# Replacements at the interface of a minibinder and a restriction endonuclease-like protein

The binder covered two neighbouring surfaces of its target, a restriction endonuclease type II-like domain-containing protein from Thermoactinomycetaceae. One was a helical patch of aromatic and aliphatic side chains, the other a set of strands and loops rich in arginine and lysine.

Target sequence: MAAPFHVQLKKNWNHLKKIFRFWKILIVERRIPDWQLIKCDSYIERRLYQALKREGYRVKTQYRIRGYDVDIVIPRYRLAIECDGRQWHRSSEQKKRDRRKSAKIAKAGWKVMRFTGKEINNNIARCIQKVNDYTGKY

Starting binder, 83 residues: GPSIFDLLRSLLDRIFPPTPAQAAAEAAADDDDQDAEADVLANDPNKPDPQNATPESLRRYGFSPVYLREQLRDFIRYLERIA

The two are predicted to dock like this:
């Protein structure tokens, strides 16, 4: 059941890129890196993370819940946020796996929100408003 | 003997000692499921209150020892997980 060798090489390369960016910021730029930002796997995740952080939320990324990596969480409100790319390219099996993930996270007591890349890129203020409505922030 | 990651965590403790809330969260952590850690983090009084957050308070928190420790500790956890 191990991933094929070329898939494993790509995963290792992605890990190395994140480690090198952390090191570069720490040693070369002499700043403490934002590790939660570096861990993000996509532009839309980074964009939403930064907006939530600016709103004042304590945000974690790639957070493990019940064996799943959740894109973004806000632990104070037990809120789990998934950033979806282009959904019409997903197979029916992939969609079913995504529903199982969401259901398991919800069964653990997390509120699950899902935002598309279009929503994040084109109307991030609405995404933030939905989070604020849930948390009670004005 | 102690692992390289144990040594890194020891160095981190010396530079940025944990608060009681951080120590509790770190003791609750599980690499497979961070749910218990989330409960401790949810109740940490040292985090900015989103209801009263200002650009200045967020900037101040971003340079705080509490925040810096969290970032570095999470990075060490990541290194250990992929090793």
């Amino acid at each position: 059941m191990a991933a094929p060798f070329h898939v494993q090489l790509k995963k290792n390369w992605n890990h190395l890129k994140k480690i090198f960016r952390f090191w570069k910021i720490l040693i070369v730029e002499r700043r403490i890196p934002d590790w939660q930002l570096i861990k993000c796997d996509s532009y839309i995740e980074r964009r939403l993370y930064q907006a939530l952080k600016r709103e004042g939320y304590r945000v974690k990324t790639q957070y493990r819940i019940r064996g799943y990596d959740v894109d973004i969480v806000i632990p104070r409100y037990r809120l789990a946020i998934e950033c979806d790319g282009r959904q019409w390219h997903r197979s029916s099996e992939q969609k079913k796996r995504d529903r199982r993930k969401s259901a398991k996270i919800a069964k653990a007591g997390w509120k699950v929100m899902r935002f598309t890349g279009k929503e994040i890129n084109n109307n991030i203020a609405r995404c933030i408003q939905k989070v604020n409505d849930y948390t009670g922030k004005y | 003997g102690p692992s390289i990651f144990d040594l890194l965590r020891s160095l981190l403790d010396r530079i940025f000692p944990p608060t009681p809330a951080q120590a509790a969260a770190e003791a609750a952590a599980d690499d497979d499921d961070q749910d218990a850690e989330a409960d401790v983090l949810a109740n940490d009084p040292n985090k900015p209150d989103p209801q009263n957050a200002t650009p200045e308070s967020l900037r101040r928190y971003g340079f705080s020892p509490v925040y810096l420790r969290e970032q570095l500790r999470d990075f060490i956890r990541y290194l250990e997980r992929i090793a």

In the starting design, the binder's acidic stretch from Asp31 to Asp39, running from a loop into helix 3, lay against target Tyr63, Arg64, Arg66, Gly67, Arg78 and Trp110. The following loop crossed target Tyr57, Arg58 and Arg76, while binder helix 5 covered target His15, Ile19, Phe22, Ile32 and Trp35. Each mutant was compared with the best design at that point, called the working design.

All structures and binding effects described here were predicted by computation, and none was measured.

## 1. D49N

Binder Asp49, in a loop, only grazed target Arg76. Its replacement with asparagine gave a predicted loss of affinity. Asn49 kept the same marginal contact, so the cost may have come from removing a negative charge near a basic surface, where attraction can act without a close salt bridge.

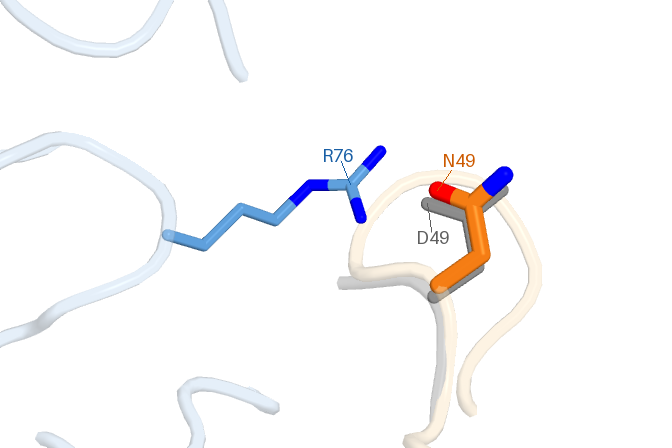
The D49N site beside target Arg76, with the old side chain in gray, the new one in orange and target residues in blue. These views use one predicted model apiece and draw its polar contacts as dashes; the text counts only contacts that most of the models share.

## 2. E37D

Glu37, in binder helix 3, lightly brushed target Tyr63. With aspartate in its place, the mutant was predicted to bind more weakly. Asp37 lay at the edge of target Arg78 instead, and binder Ala38 lost its backbone hydrogen bond to target Tyr63 and its packing against Tyr63 and Trp110. Aspartate is shorter and less suited to helices, and may have unsettled this turn.

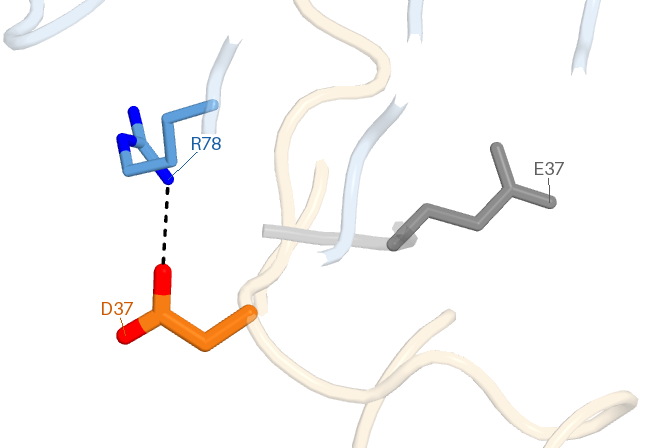
E37D near target Arg78, with the old binder laid onto the new pose.

## 3. E70Q

Binder Glu70, in helix 5, formed salt bridges with target Arg58 and Lys60. Predicted affinity fell sharply when it became glutamine. The mutant could not be placed reliably on the target, leaving its contacts unknown. Since glutamine has nearly the same shape as glutamate, the missing charge was the likely cause.

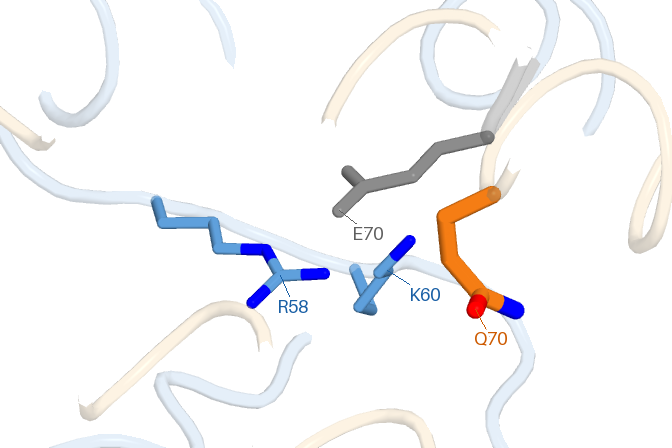
E70Q with target Arg58 and Lys60, the mutant laid onto the earlier design's pose.

## 4. P50Y

The binder's loop residue Pro50 rested against target Tyr57, Arg76 and Tyr77. Tyrosine here lowered predicted affinity. The new ring packed on target Gly56 and Arg58 instead, while binder Ala38 lost its hold on target Tyr63 and binder Leu58 left target Gly56. The compact proline probably fitted a niche that tyrosine could not occupy.

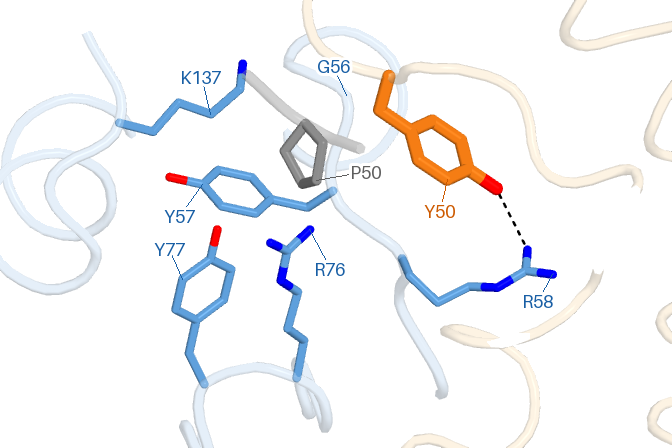
P50Y among target Gly56, Tyr57, Arg58, Arg76, Tyr77 and Lys137.

## 5. A38Y

Binder Ala38, in helix 3, packed against target Tyr63 and Trp110 and hydrogen-bonded to Tyr63 through its backbone. Replacement with tyrosine produced a large predicted loss. No dependable binding arrangement emerged, plausibly because a space suited to a methyl group could not take an aromatic ring.

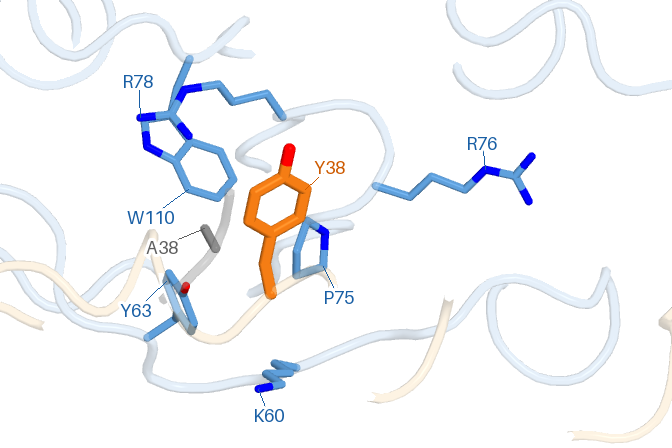
A38Y surrounded by target Lys60, Tyr63, Pro75, Arg76, Arg78 and Trp110.

## 6. L79M

Leu79, near the end of binder helix 5, lay against target Ile19. Methionine left predicted affinity essentially unchanged, and the working design retained leucine. Met79 also packed on Ile19, suggesting that either hydrophobic side chain could serve. Hydrogen bonds to target Arg58 appeared from binder Tyr67 and the backbone of binder Leu58, without evident benefit.

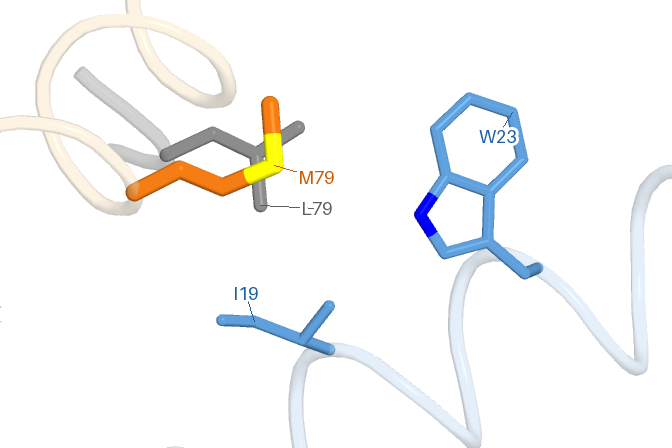
L79M beside target Ile19 and Trp23.

## 7. F75W

Binder Phe75, also in helix 5, packed on target Phe22 and Trp35. The tryptophan mutant was predicted to bind far more weakly. Its position on the target was uncertain, but a reasonable inference is that the larger indole ring did not fit this aromatic site.

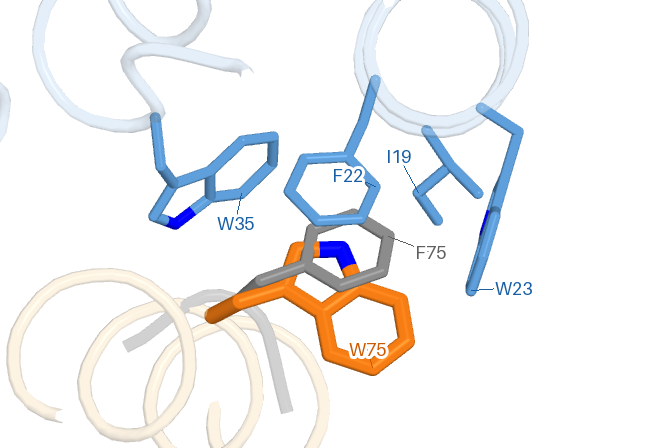
F75W with target Ile19, Phe22, Trp23 and Trp35.

## 8. D32T

In the binder's acidic loop, Asp32 made a backbone-to-backbone hydrogen bond with target Gly67. Predicted affinity fell with threonine. Thr32 lacked that bond and only skimmed target Arg64. Elsewhere, binder Pro50 gave up packing on target Tyr77 and gained a backbone hydrogen bond to target Lys137, and binder Tyr61 bonded to target Arg58. A neutral, β-branched residue may have suited neither the loop's shape nor its basic surroundings.

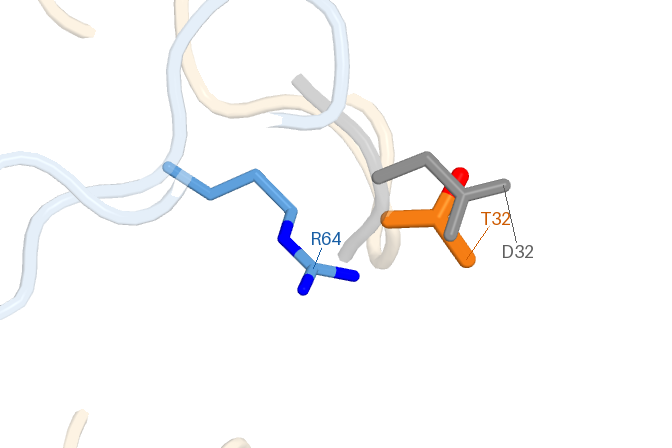
D32T next to target Arg64.

## 9. D74Q

Binder Asp74, in helix 5, packed on target Trp35, hydrogen-bonded to Gln36 and formed a salt bridge with Lys39. Glutamine brought a steep fall in predicted affinity. The modelled complex was too uncertain to interpret. The replacement both removed a charge and lengthened the side chain, and either could have been responsible.

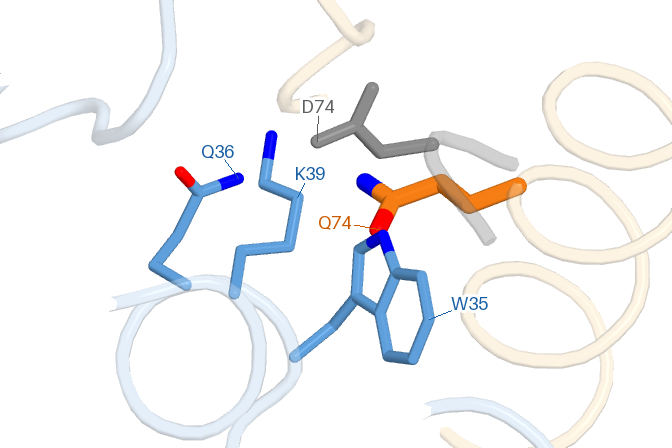
D74Q with target Trp35, Gln36 and Lys39.

## 10. D33E

Binder Asp33, in the acidic loop, lay along target Arg66 and formed a salt bridge with it. Lengthening it to glutamate caused a large predicted loss. Glu33 found no consistent partner. The backbone bonds from binder Asp32 to target Gly67 and from binder Gln34 to target Arg64 disappeared, as did the hydrogen bond from binder Asp35 to target Trp110. With the charge preserved, the extra methylene seems to have disturbed the fit of the whole segment.

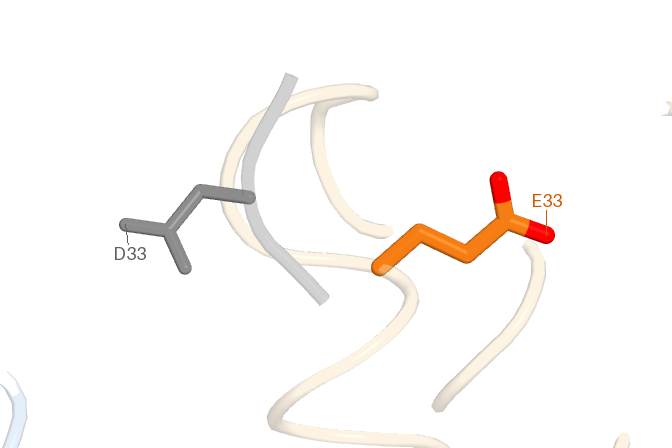
D33E with the old binder laid onto the new pose, and no target residue close enough to be drawn.

## 11. E37Q

Binder Glu37, with its faint contact to target Tyr63, was next replaced by glutamine. This mutant was predicted to bind much more weakly, and no trustworthy pose was obtained. So slight a contact does not explain the result. Taken with E37D, it suggested that both the charge and the length of glutamate mattered.

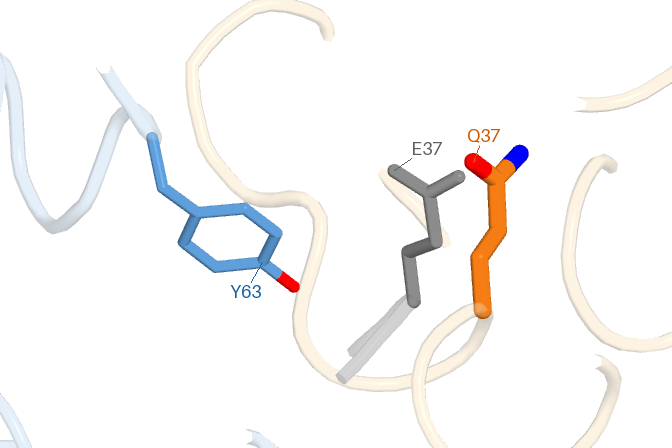
E37Q beside target Tyr63.

## 12. L68R

Leu68, in binder helix 5, packed on target Ile32. Arginine gave a large predicted gain, and this mutant became the working design.

Arg68 still packed on Ile32, as the aliphatic part of an arginine can, and binder Gln71 and Leu72 now joined it there. Binder Glu37 gained a hydrogen bond to target Tyr63, while binder Asp74 lost its packing on target Trp35 and its salt bridge with Lys39. The gain may have reflected a better seating of helix 5, although the contacts did not show why arginine would promote it.

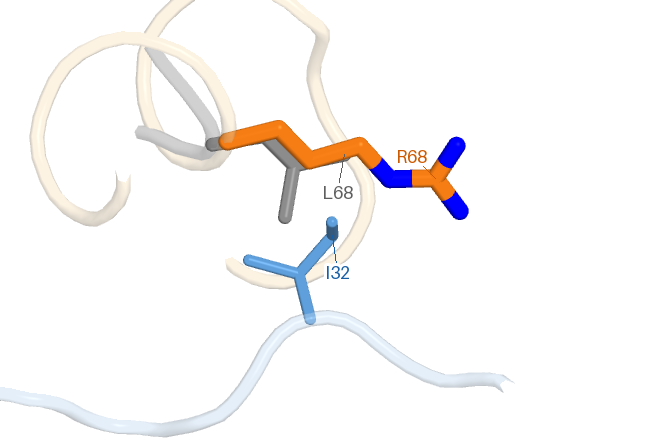
L68R against target Ile32.

## 13. Q34D

Binder Gln34, in helix 3, packed on target Tyr63 and Arg64. Its backbone hydrogen-bonded to Tyr63, and both its backbone and side chain bonded to the backbone of Arg64. With aspartate introduced alongside Arg68, predicted affinity dropped steeply.

The binder shifted on the target. Asp34 packed on target Pro75 and, like binder Glu37, paired with target Arg58, while binder Ala38 and Asp39 met target Arg76. Binder Asp32 lost its links to target Arg64 and Gly67, and binder Asp33 its bond to the backbone of target Arg66. Glutamine's amide, which can donate hydrogen bonds where a carboxylate cannot, probably helped fix the original alignment. The new salt bridges did not compensate.

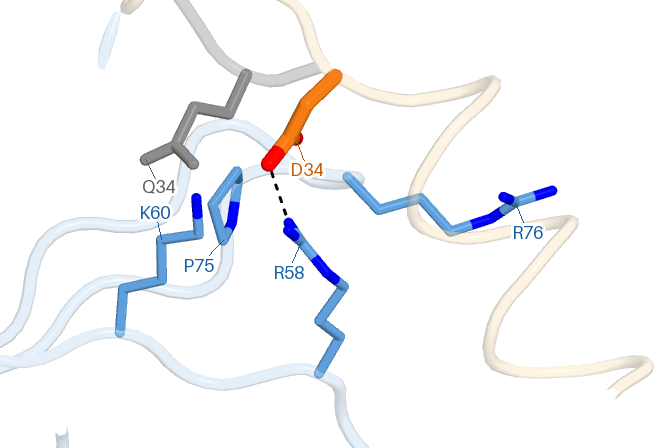
Q34D with target Arg58, Lys60, Pro75 and Arg76, the old binder laid onto the new pose.

## 14. P50Y

In the working design carrying Arg68, binder Pro50 touched target Gly56, Tyr57, Tyr77 and Lys137. Replacing it with tyrosine in this background resulted in a predicted loss. Tyr50 kept only the packing on Gly56 and Tyr57, and binder Gln51 lost its hydrogen bond to the backbone of target Gly136. In both backgrounds tyrosine failed to contact Tyr77, consistent with a site that preferred proline's small, rigid ring.

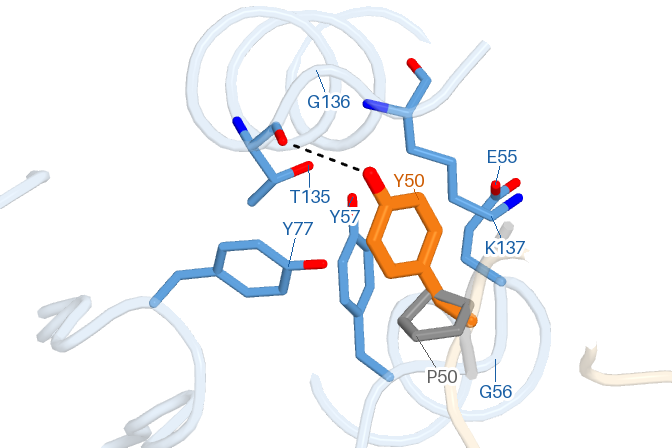
P50Y with target Gly56, Tyr57, Tyr77, Gly136 and Lys137.

## 15. K47Y

Binder Lys47, in the same loop, packed on target Arg58 and placed its positive charge near target Arg76. Predicted affinity rose with tyrosine, and the replacement was carried forward together with L68R. Tyr47 packed on target Tyr57 and Arg58 and hydrogen-bonded to the backbone of Tyr57, while binder Leu41 gained packing on target Lys60. Relief of charge repulsion and the added contacts of the phenol ring probably both contributed.

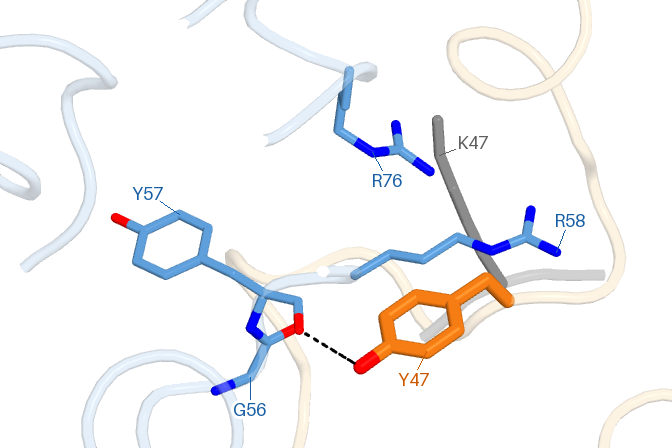
K47Y among target Gly56, Tyr57, Arg58 and Arg76.

## 16. Y67L

Tyr67, in binder helix 5, made glancing contacts with target Pro33, Asp34 and Lys53. The leucine mutant was predicted to bind more weakly than the working design. Leu67 had no lasting contact with the target, although binder Gln71 gained packing on target Asp34 and Trp35. Tyrosine's longer reach may have been useful, but such weak contacts offered little explanation.

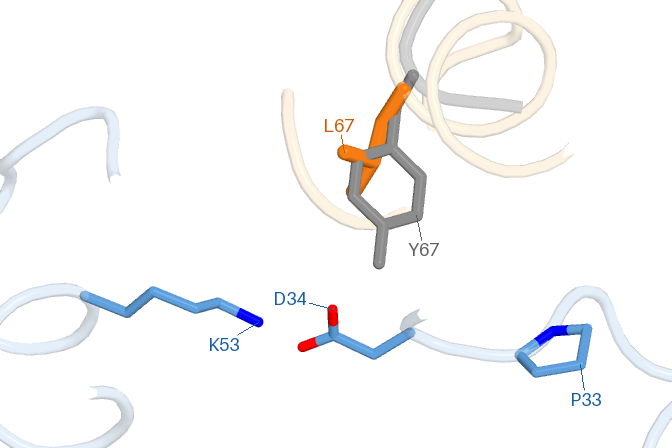
Y67L near target Pro33, Asp34 and Lys53.

## The final design and the target's preferences

The best design combined L68R and K47Y. Its interface was modelled with confidence, and it was predicted to bind far more tightly than the starting binder.

Final sequence: GPSIFDLLRSLLDRIFPPTPAQAAAEAAADDDDQDAEADVLANDPNYPDPQNATPESLRRYGFSPVYRREQLRDFIRYLERIA

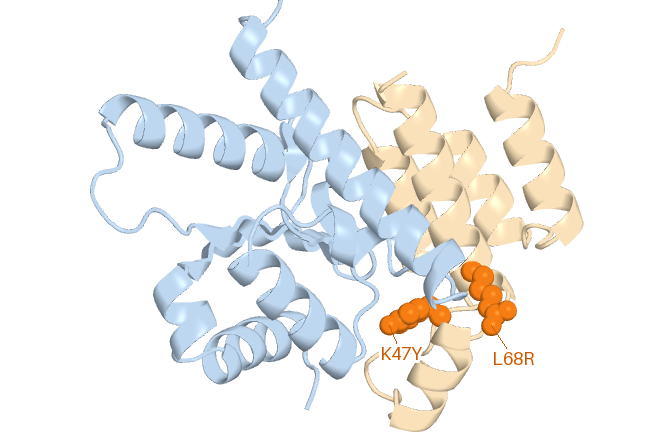
The whole final complex, with the target in pale blue, the binder in pale orange and the side chains that differ from the start as orange spheres.

Along the target's basic strands and loops, the predictions favored acidic side chains of the proper length. Binder Asp32 and Asp33 met target Arg64 and Arg66, and binder Glu70 paired with target Arg58 and Lys60. Binder Asp35 and Asp39 engaged target Arg78 but were never varied. Glu37, Asp49 and Asp74 were also preferred to the replacements tried. Added negative charge was not always favored, however: binder position 34 did better with glutamine, bonded to the target backbone.

The packing sites called for matched sizes. The predictions favored a small alanine at binder position 38 against target Tyr63 and Trp110, proline at 50 beside target Tyr77, and phenylalanine at 75 against target Phe22 and Trp35. Leucine or methionine served at 79. Tyrosine was preferred at 47, over target Tyr57 and Arg58, and at 67, while arginine was preferred at 68, on target Ile32.

The predictions argued against neutralizing the binder's acids, changing their length at 33 or 37, placing larger rings at 38, 50 or 75, and leaving a lysine facing target Arg76.